A nanobody against a sporulation protein from a Lachnospiraceae bacterium

The target was this sporulation protein, or possibly one domain of it: MKRKPISYVSEHFNLPQDIINGACIVTSYGNRYVYIENYKGIMEYTDDFIRIQGKNCKVLIKGKSLSIYYYGDNDMRVDGKIESVNYTI

The starting nanobody, numbered sequentially along its chain, was: QVQLQESGGGLVQAGGSLRLSCAASGRTSGILIMGWFRQAPGKEREFVAAIDIFLGSTKYVDSVKGRFTISRDNSKNTVYLEMNSLKPEDTAVYYCGAVNSNLLDDITPESLNYWGQGTQVTVSS

Modelled complex:
Amino acid sequence: MKRKPISYVSEHFNLPQDIINGACIVTSYGNRYVYIENYKGIMEYTDDFIRIQGKNCKVLIKGKSLSIYYYGDNDMRVDGKIESVNYTI
Amino acid sequence: QVQLQESGGGLVQAGGSLRLSCAASGRTSGILIMGWFRQAPGKEREFVAAIDIFLGSTKYVDSVKGRFTISRDNSKNTVYLEMNSLKPEDTAVYYCGAVNSNLLDDITPESLNYWGQGTQVTVSS
């Protein structure tokens, strides 16, 4: 028996599995702010793109005049003229 | 284009103190960590100390713990290295460096994006 249905999926009936596993949560506020939760760190920070490491994926934010407003142990905020938010491996 | 300018090096007697400064100018928005490396004649450049620009957390090589203190003045885009209880073994060219990542296992010469030109520190016995 490889999985318990309750421990894997249904312990919280309406919770996505990626929240349970600590996946990155990316919230866009128009094209001016991106808020990222559950990130592991910042791989590369430039004016034109910011590459963020998550647990299972990477988040690439492209734009102009990008800046990190803040980052803490578990979350961060990116400001600027956001042009795209992409997920990569 | 980030420019790093070190200052504060010089000649000092053993047991003395010296304060190094590194001022960053140009496009400083991409800097997450700043720090110091040193290179003695005939040796490879070695890590000394680093500070995270946003969190303020610090890291030191074991040989300088308790003697050196790294700090930052955000309003001046400047980091400092306060060097106390100096020893002849601390004689080296001290380089300021900066990196645009905070996911470094080790802070090594290969991982830094920007370097200053270095400042000489000489500790006489």
């Amino acid at each position: 028996m490889k999985r318990k249905p309750i421990s894997y999926v249904s312990e919280h009936f309406n919770l996505p599995q990626d929240i349970i596993n600590g996946a990155c949560i990316v919230t866009s506020y128009g094209n001016r702010y991106v808020y990222i939760e559950n990130y592991k760190g910042i791989m590369e920070y430039t004016d034109d793109f910011i590459r963020i490491q998550g647990k299972n994926c990477k988040v690439l934010i492209k734009g102009k005049s990008l800046s990190i407003y803040y980052y803490g142990d578990n979350d961060m905020r990116v400001d600027g003229k956001i042009e795209s938010v992409n997920y990569t491996i | 284009q980030v420019q790093l300018q070190e200052s504060g090096g010089g000649l000092v007697q053993a047991g003395g103190s010296l304060r190094l400064s590194c001022a960053a100018s140009g496009r400083t928005s991409g800097i997450l960590i700043m720090g110091w490396f040193r290179q003695a004649p005939g040796k490879e450049r070695e890590f000394v100390a680093a500070i995270d620009i946003f969190l303020g957390s610090t890291k030191y090589v074991d040989s300088v713990k308790g003697r050196f203190t790294i700090s930052r003045d955000n309003s001046k885009n400047t980091v400092y290295l306060e060097m106390n209880s100096l020893k002849p073994e601390d004689t080296a060219v001290y380089y300021c460096g900066a990196v645009n990542s905070n996911l470094l296992d080790d802070i090594t010469p290969e991982s830094l994006n920007y370097w200053g030109q270095g400042t000489q520190v000489t500790v006489s016995s």

The site comprised the target's strand residues Lys40 to Tyr45 and Ile68 to Tyr71, with Tyr39, Thr46 and Asp47 in loops. The binder's CDR1 lay near Tyr45 and Asp47, CDR2 faced Tyr71, and CDR3 ran along the stretch from Gly41 to Tyr45. Nothing here was measured; all structures and binding effects are computational predictions. Mutations always refer to the binder, and the starting design served as the first lead.

We begin with N100I: predicted binding went down sharply. In CDR3, Asn100 had rested against the target's Glu44 and hydrogen-bonded to the Tyr45 backbone through both main chain and side chain. The mutant had no reliable pose. Isoleucine lacks the amide and branches close to the backbone, and either feature may have disturbed the pairing.

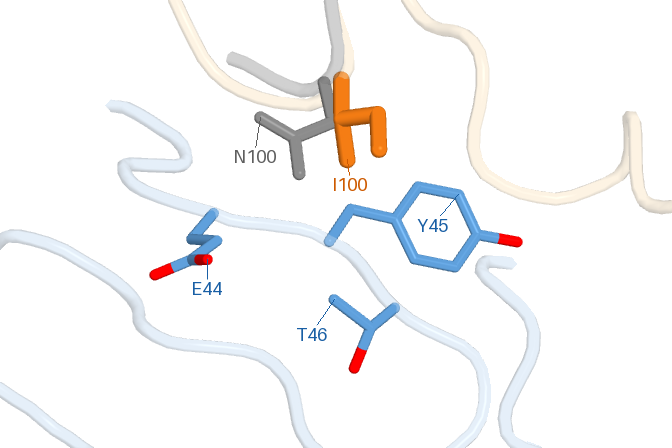
N100I is overlaid on the earlier pose, with the old side chain gray, the new one orange, and the target's Glu44, Tyr45 and Thr46 blue. In every panel, a dashed line is a polar contact in that particular model; the description keeps to bonds found in a majority of the models.

It would seem that L55V left predicted affinity higher, and this mutant became the current lead. Leucine and valine at this CDR2 position both lay against the target's Tyr71. The shorter hydrophobic group may have fitted more comfortably, but the contacts did not explain the gain.

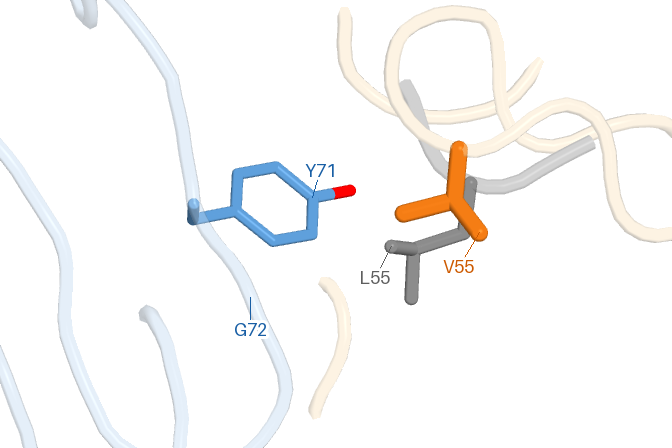
L55V is shown beside the target's Tyr71 and Gly72.

The binder with S29F+G30L+I31L+N100M was a far weaker predicted hit than the current lead. In CDR1, Ser29 had made a backbone hydrogen bond to the target's Tyr45, which Gly30 and Ile31 only grazed. No dependable pose remained. Added bulk in CDR1 or loss of the Asn100 amide could have been responsible.

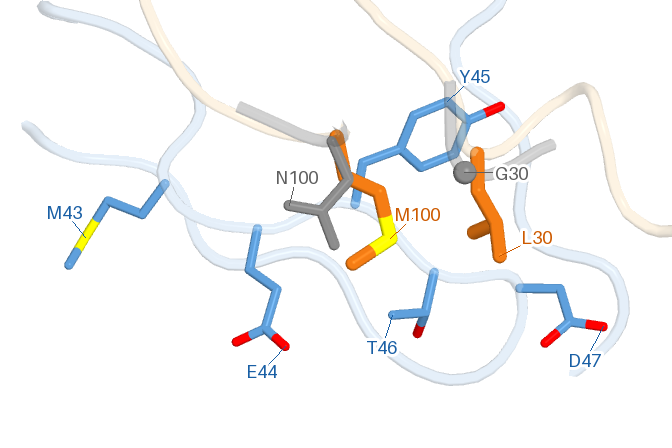
N100M and G30L are overlaid on the earlier pose, near target residues Met43 to Asp47.

Next came G30N+I53L+F54Y+V55A: predicted binding went up, and all these mutations were carried forward. Asn30 now leaned on the target's Tyr45, while Ser29 stopped doing so, and Asn100 regained a side-chain hydrogen bond to the Tyr45 backbone. In CDR2, position 53 still had no stable contact, Tyr54 kept the target's Tyr71 but lost Ile68, and Ala55 hardly reached Tyr71. No single mutation could take the credit.

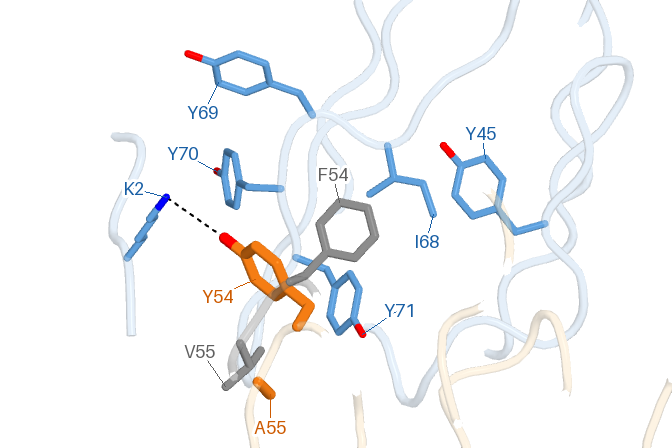
F54Y and V55A are shown with the target's Tyr45 and Ile68 to Tyr71.

L32T+Y54L appeared to leave predicted affinity much lower. Leu32 of CDR1 had nestled among the target's Ile42, Tyr45 and Tyr71, and Tyr54 had lain against Tyr71. The mutant could not be placed with confidence. A small polar threonine plausibly filled that hydrophobic patch poorly, although the loss of the ring at 54 may have contributed.

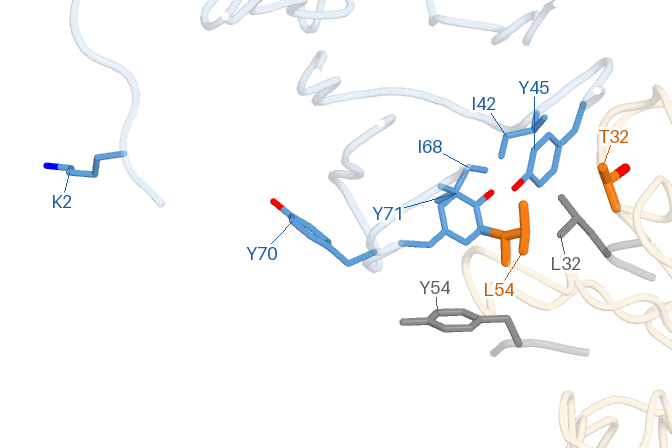
L32T and Y54L are shown with the target's Ile42, Tyr45, Ile68 and Tyr71.

The binder with S101T was a much weaker predicted hit. Ser101, in CDR3, had hydrogen-bonded to the target's Ile42 backbone and touched Met43, and threonine did the same. The contacts therefore gave no explanation, though the extra methyl may have strained a tight fit.

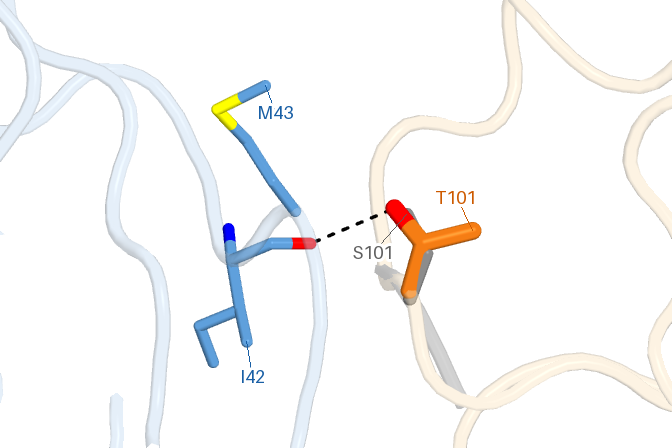
S101T is shown beside the target's Ile42 and Met43.

With S29N+N30Q+L32M+N102D, predicted binding fell steeply, and no convincing pose emerged. The CDR1 mutations altered residues around the target's Tyr45. In CDR3, Asn102 had touched the target's Gly41, Ile42 and Tyr71 and bonded to the Ile42 backbone through both main chain and side chain. Aspartate cannot donate a side-chain hydrogen bond as asparagine does, which made it one suspect among several.

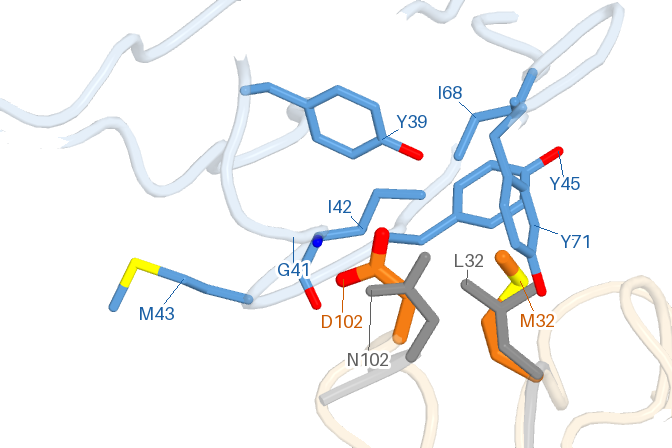
N102D and L32M are overlaid on the earlier pose, with the target's Gly41, Ile42, Tyr45 and Tyr71.

It would seem that R27D+N100H+S101L+N102D left predicted affinity far lower, without a trustworthy pose. Arg27 of CDR1 had formed a salt bridge with the target's Asp47, so aspartate would put like charges together. The other mutations replaced the CDR3 side chains that bonded to the target's backbone at Ile42 and Tyr45. Their effects could not be separated.

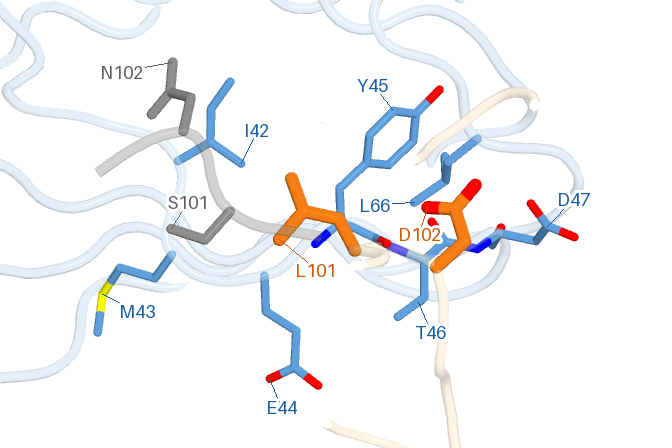
S101L and N102D are overlaid on the earlier pose, near target residues Ile42 to Asp47.

The binder with A55V+V99T was a stronger predicted hit and became the current lead. Valine at 55 restored the packing on the target's Tyr71 that alanine had nearly lost. Position 99, in CDR3, made no lasting target contact before or after. The restored packing was the visible explanation, but an indirect effect of Thr99 remained possible.

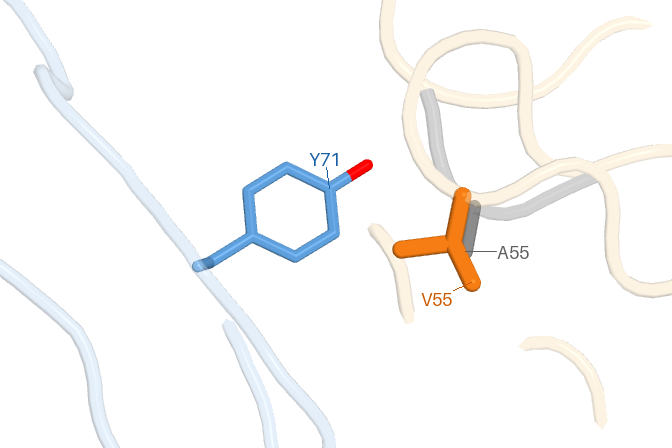
A55V is shown against the target's Tyr71.

Then came Y54R: predicted binding went up, and this mutant took over as the current lead. Tyr54 had simply rested on the target's Tyr71. Arginine kept that contact and added a hydrogen bond to the target's Ile68 backbone. Its long chain could lie along the ring while its tip donated to a carbonyl, which probably explained the gain.

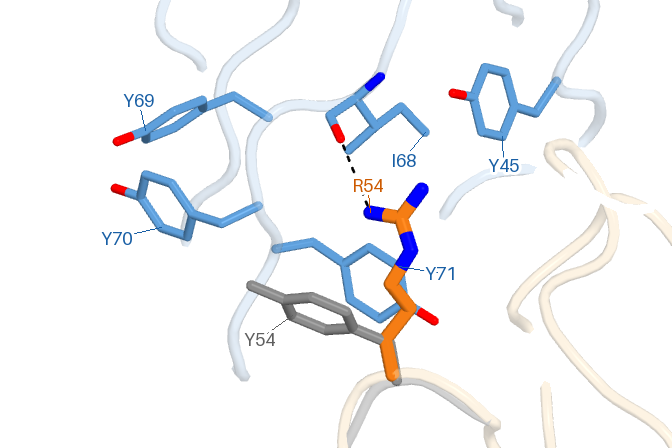
Y54R is shown with the target's Tyr45 and Ile68 to Tyr71.

D52T seemed to leave predicted affinity far lower. Asp52, in CDR2, had both touched and hydrogen-bonded to the target's Tyr71, and the mutant found no reliable pose. A carboxylate is a good partner for a tyrosine hydroxyl, and the shorter, neutral threonine probably could not stand in for it.

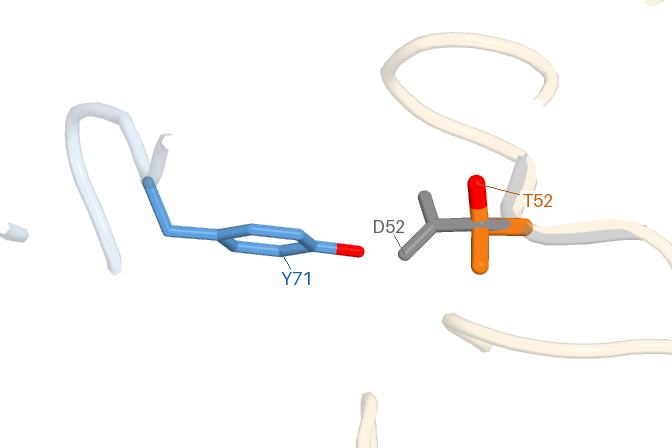
D52T is overlaid on the earlier pose beside the target's Tyr71.

The binder with R54S+V55G+N100H+N102S was a far weaker predicted hit, with an uncertain pose. The CDR2 mutations shrank side chains that had covered the target's Tyr71, including the arginine that reached Ile68. The CDR3 mutations removed the amides bonded to the target's Tyr45 and Ile42. Losses in either loop might have been enough.

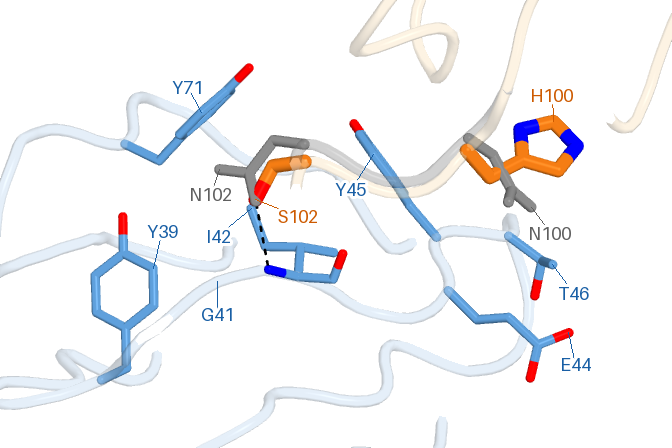
N102S and N100H are shown with the target's Gly41, Ile42, Glu44, Tyr45 and Tyr71.

With R54Y+N100Y, predicted binding went down. Tyr54 kept the target's Tyr71 but lost the bond to Ile68. Tyr100 retained the packing on Glu44 and Tyr45 and the main-chain pairing, but not the side-chain bond, while the binder's Leu103 gained contact with the target's Ile42. The pose could thus survive without Asn100. Undoing Y54R was already expected to cost something, so the share due to N100Y was unclear.

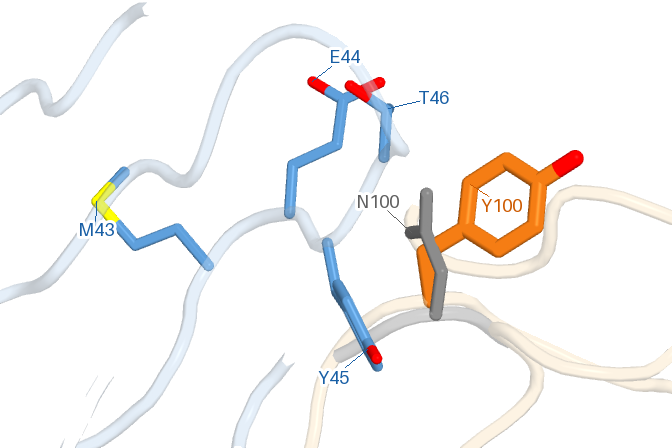
N100Y is shown with target residues Met43 to Thr46.

It would seem that S101Y left predicted affinity much lower. Serine had sat against the target's Met43 with its hydroxyl bonded to the Ile42 backbone, and tyrosine gave no credible pose. The ring was probably too large, with its hydroxyl too far out to serve the same purpose.

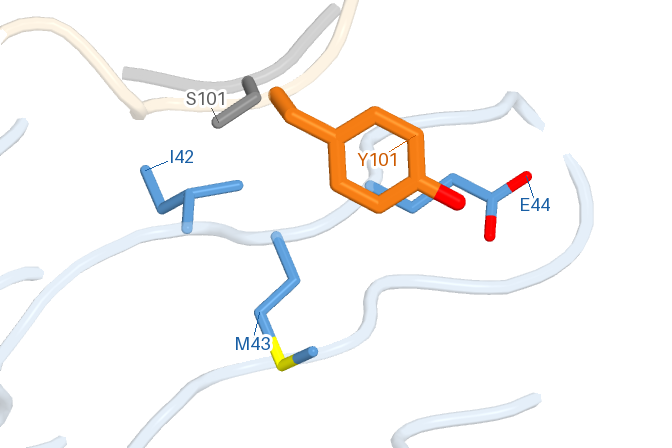
S101Y is overlaid on the earlier pose, with the target's Ile42, Met43 and Glu44.

The binder with S101A was a far weaker predicted hit than the current lead, and it too lacked a dependable pose. Alanine should have fitted the space but had no hydroxyl to offer the target's Ile42. Taken with threonine and tyrosine, this suggested that the position needed both small size and a hydrogen bond.

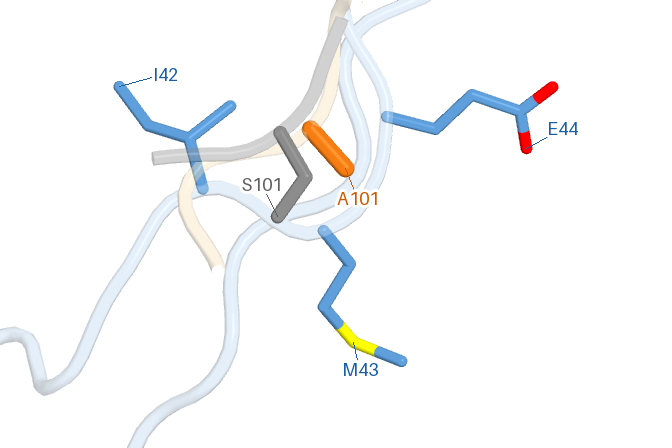
S101A is overlaid on the earlier pose, with the target's Ile42, Met43 and Glu44.

With R54P, predicted binding dropped sharply. Proline still touched the target's Tyr71 but lost arginine's hydrogen bond to Ile68. Tyrosine had also lacked that bond at a smaller cost, so proline's rigid backbone may have distorted CDR2 as well.

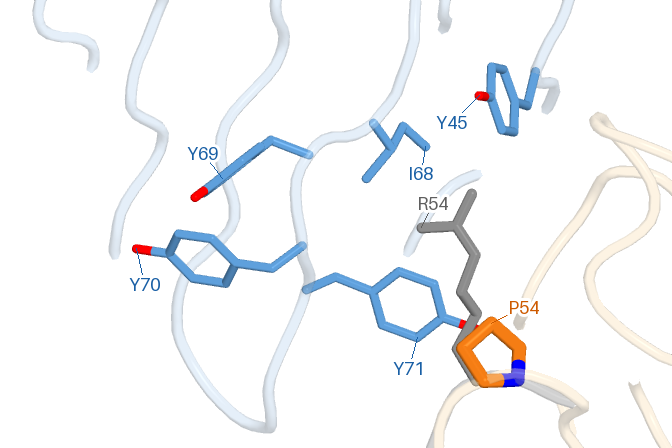
R54P is shown with the target's Tyr45 and Ile68 to Tyr71.

The best design overall was the lead that emerged from Y54R, carrying G30N+I53L+F54R+L55V+V99T relative to the start. It had a confidently modelled interface and far better predicted binding than the starting nanobody.

Its sequence was: QVQLQESGGGLVQAGGSLRLSCAASGRTSNILIMGWFRQAPGKEREFVAAIDLRVGSTKYVDSVKGRFTISRDNSKNTVYLEMNSLKPEDTAVYYCGATNSNLLDDITPESLNYWGQGTQVTVSS

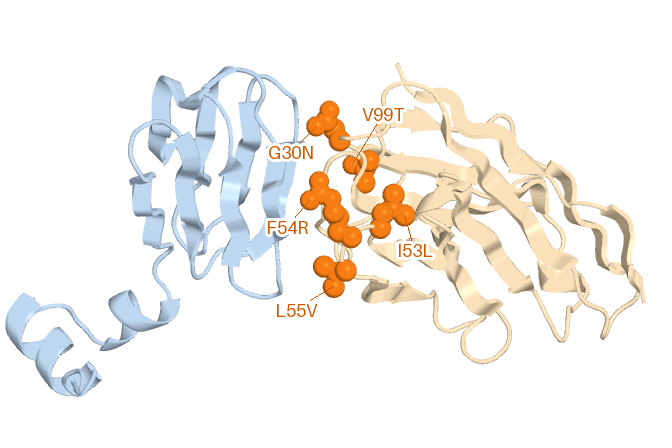
The final complex is shown with the target pale blue, the binder pale orange, and side chains that differ from the start as orange spheres.

So what did this target want? The predictions favored a CDR3 paired with the target's backbone at Ile42 and Tyr45 through compact polar residues: Asn100, Ser101 and Asn102. The case was strongest for Ser101, where no replacement was tolerated, whereas Asn102 was only ever changed alongside other residues.

Around the target's Tyr71, the predictions favored Asp52 as a hydrogen-bond partner, valine at 55 for compact packing, and arginine at 54 to reach the Ile68 backbone. In CDR1, the best design kept hydrophobic Leu32 against the target's Ile42, Tyr45 and Tyr71, Asn30 on Tyr45, and positive Arg27 opposite Asp47, although none was tested alone. The clearest things to avoid, by these predictions, were isoleucine at 100, added bulk or a missing hydroxyl at 101, threonine at 52 and proline at 54.